# Refining an antibody against a bacterial polymer-forming cytoskeletal protein

The surface that the antibody covered on its target, a bacterial polymer-forming cytoskeletal protein, was formed by loops bearing aromatic and aliphatic side chains, together with the amino terminus and strands carrying lysines. The antibody was an Fv, a pair of heavy-chain and light-chain variable domains.

Target sequence: MPKKTVVGEFEGNKFVLENTWLSGAKLFHGGELVASNSEQFALDKNKAIMSAKVMIGEVERLVEVFAYAIFTVKLQIRIDGKKIAGDKL

Starting antibody: VH: EVQLVESGGGLVQPGGSLRLSCATSGFTSKVSYTSWVRQPPGKALEWLGFIAQNPKYQTTEYSASVKGRFSISRDNSQSILYLQMNTLRAEDSATYYCARLDLEIRNLAYWGQGTSVTVSS VL: DIVMTQSPSSLAVSAGEKVTMSCKSSQSLLDIGADINQLAWYQQKPGQSPKLLIYWASTRYSGVPDRFTGSGSGTDFTLTINGVQAEDLAVYYCKQSESAYTFGGGTKLELK

Computed backbone of the complex, before any changes:
């Protein structure tokens, strides 16, 4: 089963997004799991599949994951609405 | 045994409309990803669009060549899919296939035998 | 759109010969995060619908004979038939699945 990994950094903070077809998507911040979605089929590229509020420095930020997983698994990490890593959806 | 069967092709005048059907059987998953693909005589395959669904959501997407003129839908049983073709043109003349994604490899692995559409005066 | 260019447009060989055909994409098809090339090969025999041969550039689909080999990465891909059989008479298409599915123009294989 394919495993897809997207790695992003924002202001010194590391985010890792892992997706497998069996386990769905998991988002890590600094090695800690902060959000997950067990559904493997994302059909709405305009709707986050998961989100978390995390502290980056002294600022609370909204981290969102978007996906479009039809023919391939496309994944994108956004912080406060801006793409920081991943695919063009 | 999995099967897709297209029907509804025929001769139609330019500007006309035609609805194609794709009857599916033998699929057990509640997730489906089905495309329409066409092939003009003697020419290459052209992807037209898809309808994809899971228990919570359904979505469609279309190629630029047919967006606004063609729409893909399905009946409530999810066993028959439709391609509604409006404002038909001569360049829409082709064999039309429905093709379904193999979910484990995410590639079009199941194809029907096709139905022929001829747009001519 | 990603343009897929196949060459040659046609070729003729004798049974038992090795055949190589090319597929090039206008953009990389390598999904770095998954380490997968989003490239498939299809066989279409006369009067038949397309059949999937190879996916992810080099993985044979179920039931495909091992004489069919896919290779390449990024933008350059090759389909090889090692020991062509009479039943391999077909047009071969590559297809990208990175964005909005695009097929190549096809390579027609003829047997002498």
């Amino acid at each position: 089963m394919p495993k897809k990994t997207v790695v992003g950094e924002f202001e010194g903070n590391k985010f890792v997004l892992e997706n497998t077809w069996l386990s769905g998507a998991k988002l890590f911040h600094g090695g800690e799991l902060v959000a997950s979605n067990s559904e493997q089929f994302a059909l709405d590229k305009n709707k986050a599949i998961m989100s978390a509020k995390v502290m980056i420095g002294e600022v609370e930020r909204l981290v969102e994951v978007f996906a479009y997983a039809i023919f391939t698994v496309k994944l994108q990490i956004r912080i406060d609405g801006k793409k920081i890593a991943g695919d063009k959806l | 045994e999995v099967q897709l069967v297209e029907s509804g092709g025929g001769l139609v005048q330019p500007g006309g409309s035609l609805r194609l059907s794709c009857a599916t059987s033998g699929f057990t998953s509640k997730v489906s990803y089905t495309s329409w693909v066409r092939q003009p005589p003697g020419k290459a395959l052209e992807w037209l669009g898809f309808i994809a669904q899971n228990p919570k959501y359904q979505t469609t997407e279309y190629s630029a060549s047919v967006k606004g003129r063609f729409s893909i839908s399905r009946d409530n049983s999810q066993s028959i899919l439709y391609l509604q073709m409006n404002t038909l043109r001569a360049e829409d003349s082709a064999t039309y296939y429905c093709a379904r994604l193999d979910l484990e490899i995410r590639n079009l692995a199941y194809w029907g035998q096709g139905t022929s559409v001829t747009v001519s005066s | 759109d990603i343009v897929m260019t196949q060459s040659p447009s046609s070729l003729a060989v004798s049974a038992g010969e090795k055949v190589t055909m090319s597929c090039k994409s206008s953009q990389s098809l390598l999904d770095i995060g998954a380490d997968i090339n989003q490239l498939a090969w299809y066989q279409q025999k006369p009067g038949q619908s397309p059949k999937l041969l190879i996916y992810w550039a080099s993985t044979r689909y179920s039931g495909v004979p091992d004489r069919f080999t896919g290779s390449g990465s990024g933008t350059d891909f090759t389909l090889t038939i090692n020991g062509v059989q009479a039943e391999d008479l077909a047009v071969y298409y590559c297809k990208q699945s990175e964005s909005a599915y695009t097929f190549g123009g096809g390579t027609k294989l003829e047997l002498k």

All structures and binding effects here were computed, and would need confirming by experiment. Each design was built from, and compared with, the best one so far, called the parent sequence. Numbering runs sequentially along each chain, and antibody residues are marked heavy-chain or light-chain.

## 1. Heavy-chain 106, light-chain 36 and 38

The first design combined heavy-chain R to Y at position 106 with light-chain I to L at position 36 and Q to Y at position 38. The arginine had touched target W21, F41, A69, F71 and V73 and hydrogen-bonded to the target backbone. The isoleucine had no steady partner, and the glutamine met target T72.

With these replacements made, binding was predicted to be better, and this became the parent sequence. Heavy-chain Y106 gave up the hydrogen bonds but nestled among target W21, F41, A69, I70, T72 and V73. Light-chain L36 reached target P2, while light-chain Y38 stayed against target T72. An aromatic ring plausibly suited the largely nonpolar patch, although no single replacement could be credited.

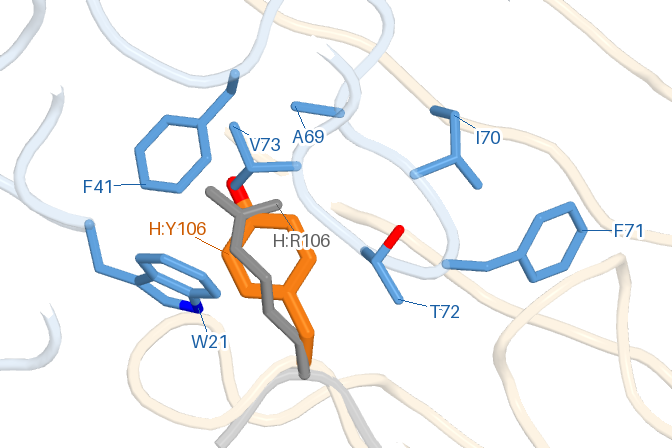
Heavy-chain R to Y at position 106, with the old side chain gray, the new one orange, and target residues including W21, F41 and I70 blue. Each close-up shows one of several predicted models, with close polar atoms joined by dashes; a bond that most other predictions lack is treated as absent in the text.

## 2. Heavy-chain 104

The replacement was heavy-chain E to K at position 104, where the glutamate had rested against target M1.

As modelled, this was a non-event for binding, and the parent sequence stood. The lysine formed a backbone-to-backbone hydrogen bond with target M1, an interaction that needs no particular side-chain charge.

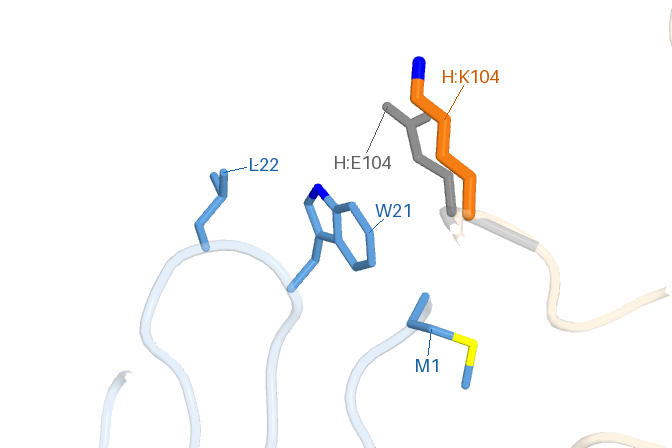
Heavy-chain E to K at position 104, beside target M1, W21 and L22.

## 3. Heavy-chain 33 and 106, light-chain 33

Heavy-chain Y to N at position 33 and Y to V at position 106 accompanied light-chain G to T at position 33. Both tyrosines had contacted target F41, A69 and I70, and the glycine backbone had hydrogen-bonded to that of target T5.

For this combination, predicted binding got far worse. Heavy-chain N33 touched only target F41, and heavy-chain V106 only target M1 and W21. Light-chain T33 met target K4 but lacked the backbone bond. Removing both rings probably hollowed out the interface, though the effects could not be separated.

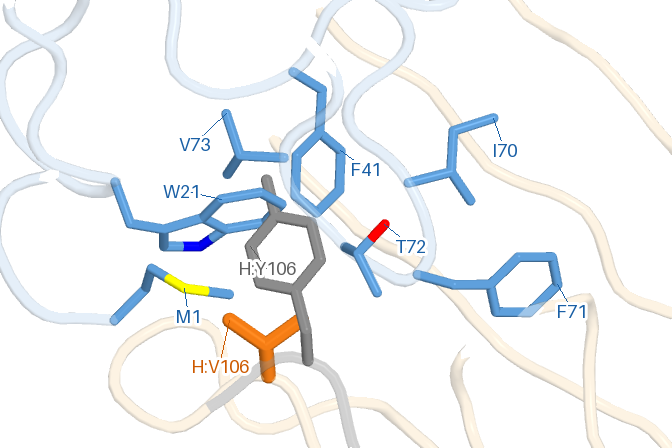
Heavy-chain Y to V at position 106, with target M1, W21, F41 and I70.

## 4. Light-chain 34

Light-chain A to Q at position 34 lengthened a side chain lying against target K4.

Once glutamine was introduced, binding was expected to weaken greatly. It kept that contact and hydrogen-bonded to the target P2 backbone, while heavy-chain Y106 exchanged target A69 and V73 for M1. The extra bulk may have disturbed the central packing, but the contacts did not fully explain so large a loss.

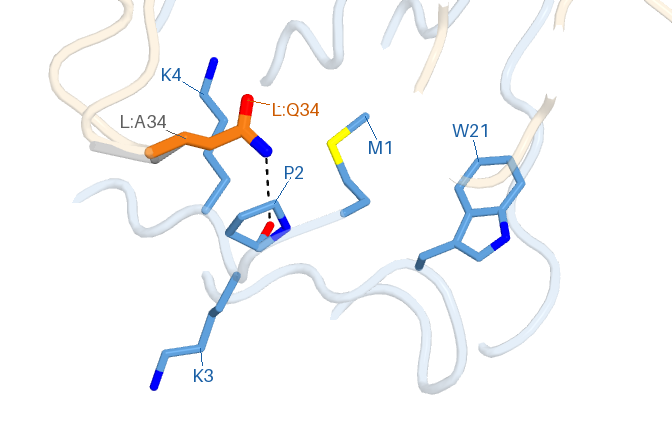
Light-chain A to Q at position 34, near target P2, K3 and K4.

## 5. Heavy-chain 33, light-chain 31 and 101

This design joined heavy-chain Y to F at position 33 with light-chain D to Y at position 31 and Y to A at position 101. Heavy-chain Y33 had supplemented its packing with a hydrogen bond to the target A69 backbone. Light-chain D31 had formed a salt bridge with target K4, and light-chain Y101 had leaned on target F71.

With these replacements made, binding was predicted to be far poorer. The antibody shifted, leaving heavy-chain F33 against target I70 and F71. Light-chain Y31 hydrogen-bonded to target K4 and the V73 backbone, and light-chain A101 had no lasting contact. Both the missing salt bridge and the thinner cover over target F71 may have contributed.

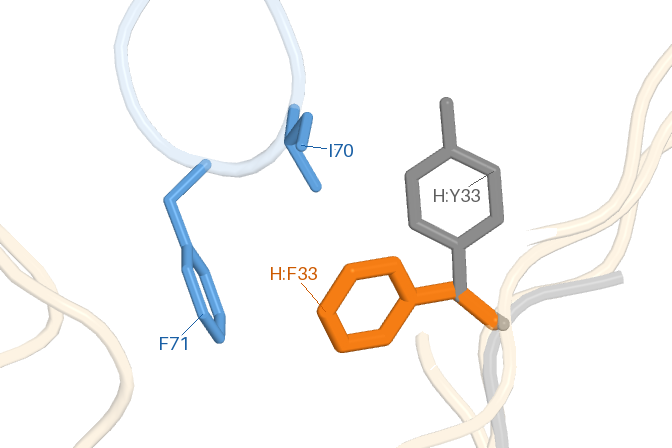
Heavy-chain Y to F at position 33, near target I70 and F71, with the old antibody laid onto the new pose.

## 6. Heavy-chain 106

Heavy-chain Y to S at position 106 exchanged the ring lying among target W21, F41, A69, I70, T72 and V73 for a small polar group.

Judged by the prediction, this was a loss for binding. Serine only grazed target M1 and F71, and was probably too short to fill the space.

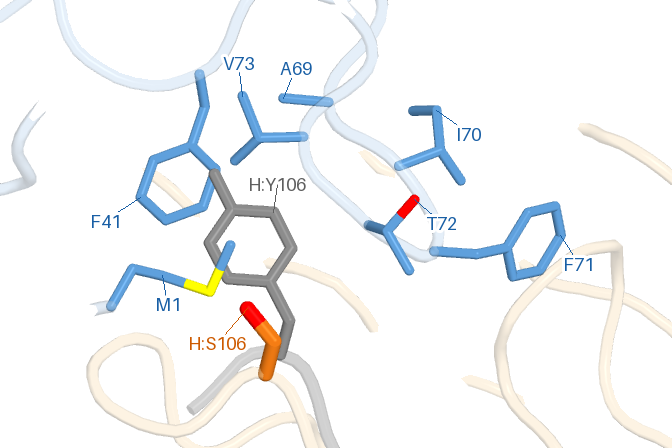
Heavy-chain Y to S at position 106, with target M1, F41, I70 and F71.

## 7. Heavy-chain 106

Heavy-chain Y to L at position 106 put an aliphatic side chain in place of the same ring, between target W21, F41 and the I70 loop.

When it came to leucine, modelled binding got worse. Only the contact with target W21 survived, suggesting that the site needed reach and breadth as well as hydrophobicity.

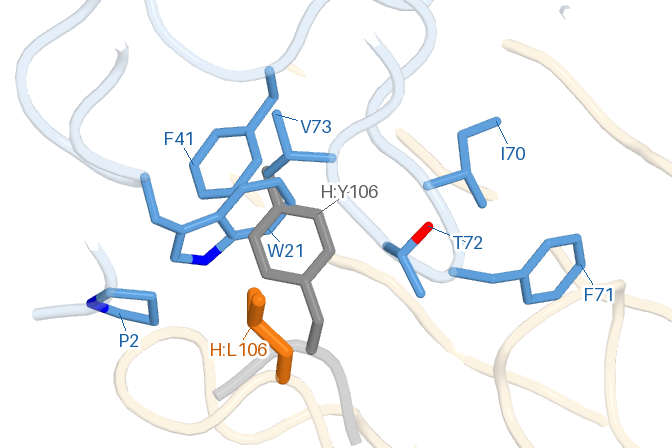
Heavy-chain Y to L at position 106, with target W21, F41, I70 and V73.

## 8. Heavy-chain 59

Heavy-chain T to Y at position 59 enlarged a residue that had merely brushed target L43, Y68 and I70.

With tyrosine introduced, binding was expected to weaken. The ring settled on target L43, but heavy-chain N54 lost both its own contact there and its hydrogen bond to the target F41 backbone. The new packing apparently came at a neighbor's expense.

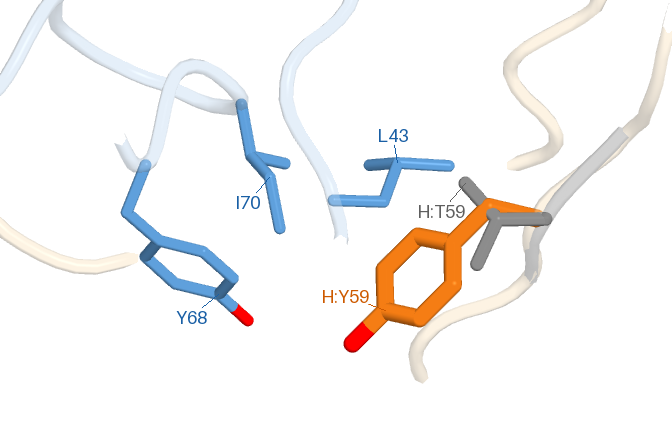
Heavy-chain T to Y at position 59, near target L43, Y68 and I70, with the old antibody laid onto the new pose.

## 9. Heavy-chain 50 and 106, light-chain 33

Heavy-chain F to L at position 50 and Y to P at position 106 came with light-chain G to V at position 33. The phenylalanine had covered target I70 and F71, the tyrosine had spanned its nonpolar patch, and the glycine had bonded to the target T5 backbone.

With all three made, binding was predicted to be poorer. Leucine retained the phenylalanine's partners, but proline reached only target W21, and valine traded the backbone bond for contact with target K4. Losing the tyrosine was a plausible contributor, given designs 6 and 7.

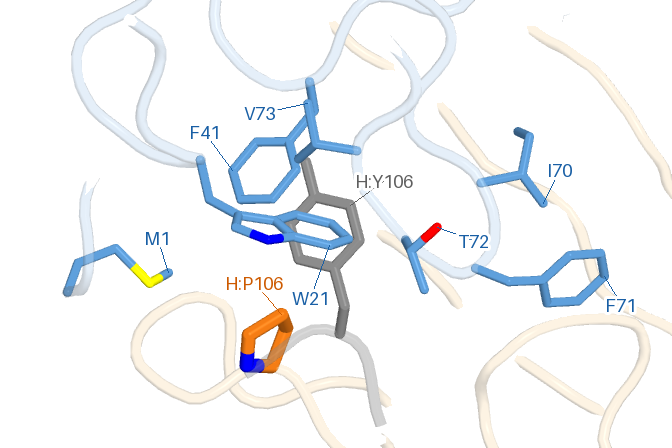
Heavy-chain Y to P at position 106, with target W21, F41, I70 and F71.

## 10. Heavy-chain 101

Heavy-chain L to R at position 101 altered a residue in only glancing contact with target I70.

As computed, this was a gain for binding, and it entered the parent sequence. Arginine hydrogen-bonded to the backbone of target A69 and I70, while heavy-chain Y33 let go of target A69. Its long side chain, tipped with hydrogen-bond donors, probably satisfied carbonyl groups as leucine could not.

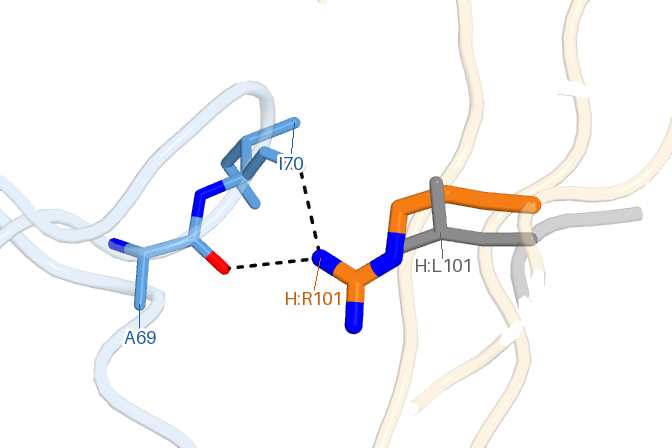
Heavy-chain L to R at position 101, beside target A69 and I70.

## 11. Heavy-chain 52, light-chain 33 and 100

Heavy-chain A to E at position 52 was combined with light-chain G to S at position 33 and A to M at position 100. The old residues had contacted target L43, T5 and F71, respectively.

For this set, predicted binding stayed about where it was, and the parent sequence was kept. Each position held its partner. Serine added contact with target K4 and further hydrogen bonding to the T5 backbone, but packing on target F41 and L43 thinned elsewhere. Gains and losses may have cancelled.

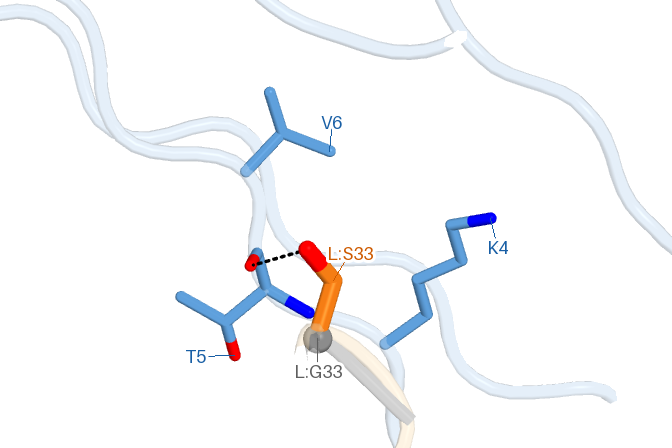
Light-chain G to S at position 33, alongside target K4, T5 and V6.

## 12. Light-chain 33

Light-chain G to L at position 33 added a side chain where the backbone paired with target T5.

With leucine introduced, binding was expected to stay about the same, so glycine remained. The backbone bond persisted, and leucine packed against target K4 as light-chain D31 ceased to, apparently an even exchange.

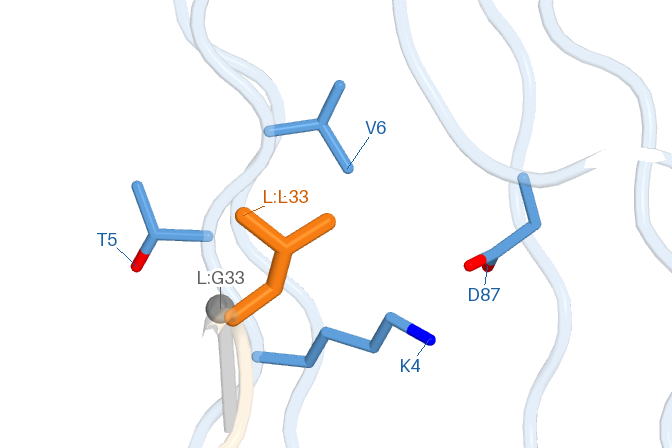
Light-chain G to L at position 33, near target K4, T5, V6 and D87.

## 13. Light-chain 38

Light-chain Y to N at position 38 changed the residue resting on target T72.

With this replacement made, binding was predicted to be better, and the design became the parent sequence. Asparagine still touched target T72 and now hydrogen-bonded to it, while the heavy chain gained contacts with target M1 and W21. The short amide probably met the threonine hydroxyl at a better distance than glutamine or tyrosine had.

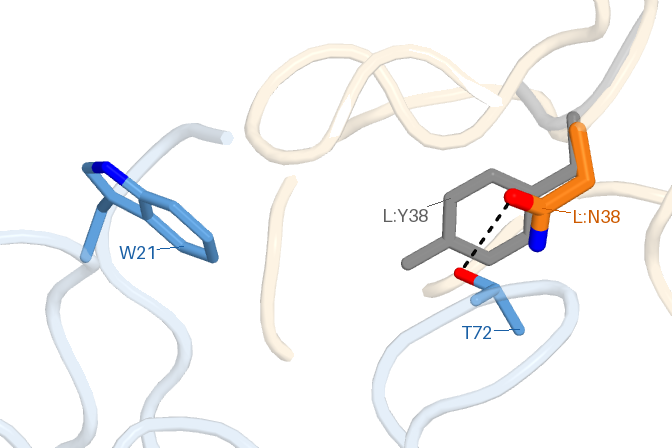
Light-chain Y to N at position 38, with target W21 and T72.

## 14. Light-chain 97

Light-chain S to N at position 97 replaced a serine lying against target F71.

By the computed estimate, this made little difference to binding, and serine was retained. Asparagine hydrogen-bonded to the target F71 backbone, but heavy-chain N54 lost its bond to target F41, perhaps offsetting the addition.

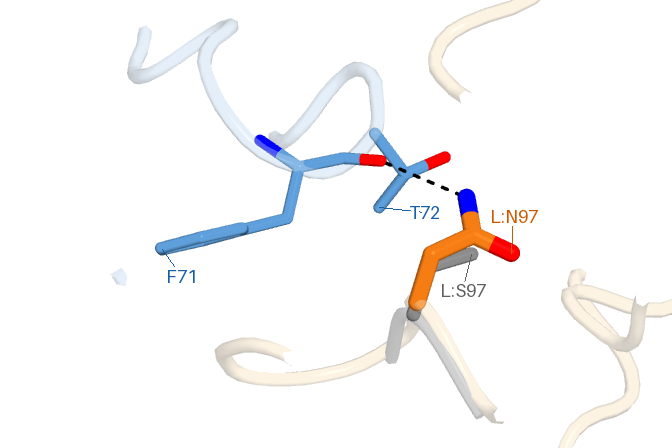
Light-chain S to N at position 97, beside target F71 and T72.

## 15. Light-chain 36

Light-chain L to I at position 36 restored the starting residue where leucine had touched target M1 and P2.

As for this reversal, modelled binding stayed roughly level, and leucine was kept. Isoleucine made the same contacts, suggesting that either isomer served and that this position may have added little to design 1.

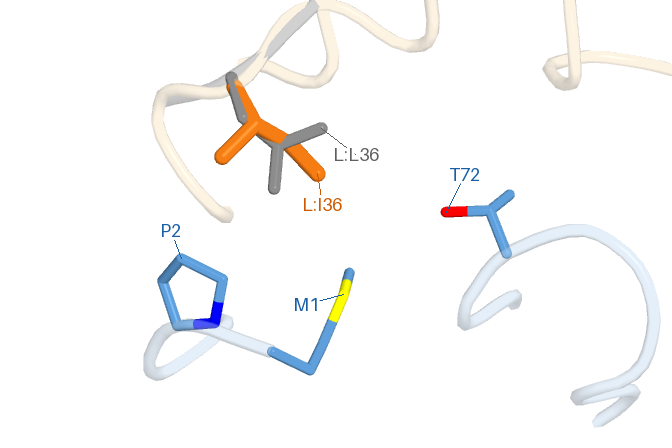
Light-chain L to I at position 36, with target M1, P2 and T72.

## 16. Heavy-chain 50

Heavy-chain F to E at position 50 replaced the ring adjoining target I70 and F71.

Once glutamate was introduced, binding was expected to weaken sharply. It touched target F71 but no longer I70, and light-chain S97 lost contact with target F71. Burying a charge against these nonpolar side chains was probably costly.

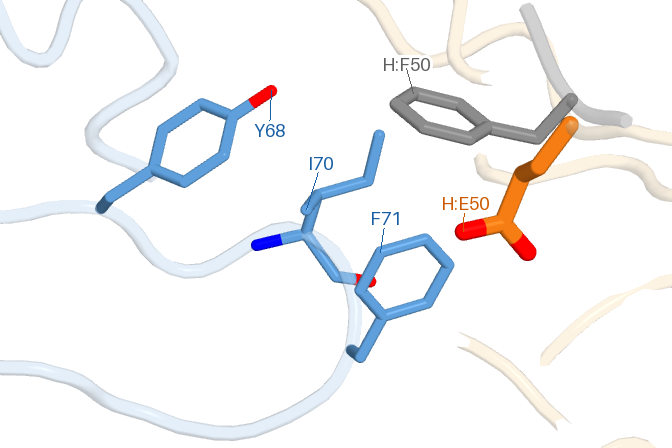
Heavy-chain F to E at position 50, near target Y68, I70 and F71.

## The resulting antibody

Design 13 was the best overall, with far better predicted binding than the start. It carried heavy-chain L to R at position 101 and R to Y at position 106, plus light-chain I to L at position 36 and Q to N at position 38.

Final antibody: VH: EVQLVESGGGLVQPGGSLRLSCATSGFTSKVSYTSWVRQPPGKALEWLGFIAQNPKYQTTEYSASVKGRFSISRDNSQSILYLQMNTLRAEDSATYYCARRDLEIYNLAYWGQGTSVTVSS VL: DIVMTQSPSSLAVSAGEKVTMSCKSSQSLLDIGADLNNLAWYQQKPGQSPKLLIYWASTRYSGVPDRFTGSGSGTDFTLTINGVQAEDLAVYYCKQSESAYTFGGGTKLELK

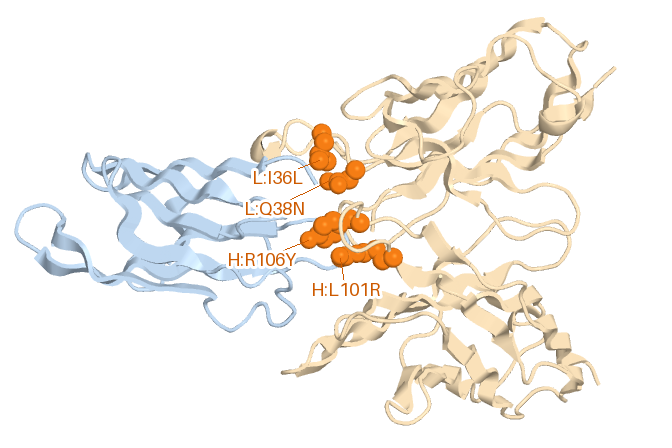
The whole final complex, with the target pale blue, the antibody pale orange, and side chains that differ from the start as orange spheres.

## What the target asked of a binder

The predictions favored aromatic cover over target F41, I70, F71 and their neighbors. The clearest cases were heavy-chain Y106, which outperformed serine and leucine, and heavy-chain F50, which far outperformed glutamate. Heavy-chain Y33 and light-chain Y101 lined the same region, though they were changed only in combinations.

They also favored polar groups of suitable length: arginine at heavy-chain 101 to reach the backbone of target A69 and I70, and asparagine at light-chain 38 to meet target T72. Near the target's amino terminus, heavy-chain 104 accepted either charge, light-chain 36 accepted leucine or isoleucine, and light-chain 33 kept its bond to target T5 as glycine, serine or leucine. That bond vanished in the combined designs carrying beta-branched threonine or valine there.

The predictions argued against shrinking heavy-chain 106, placing an acid at heavy-chain 50, or adding bulk at light-chain 34 and heavy-chain 59, where new contacts came with the loss of established ones.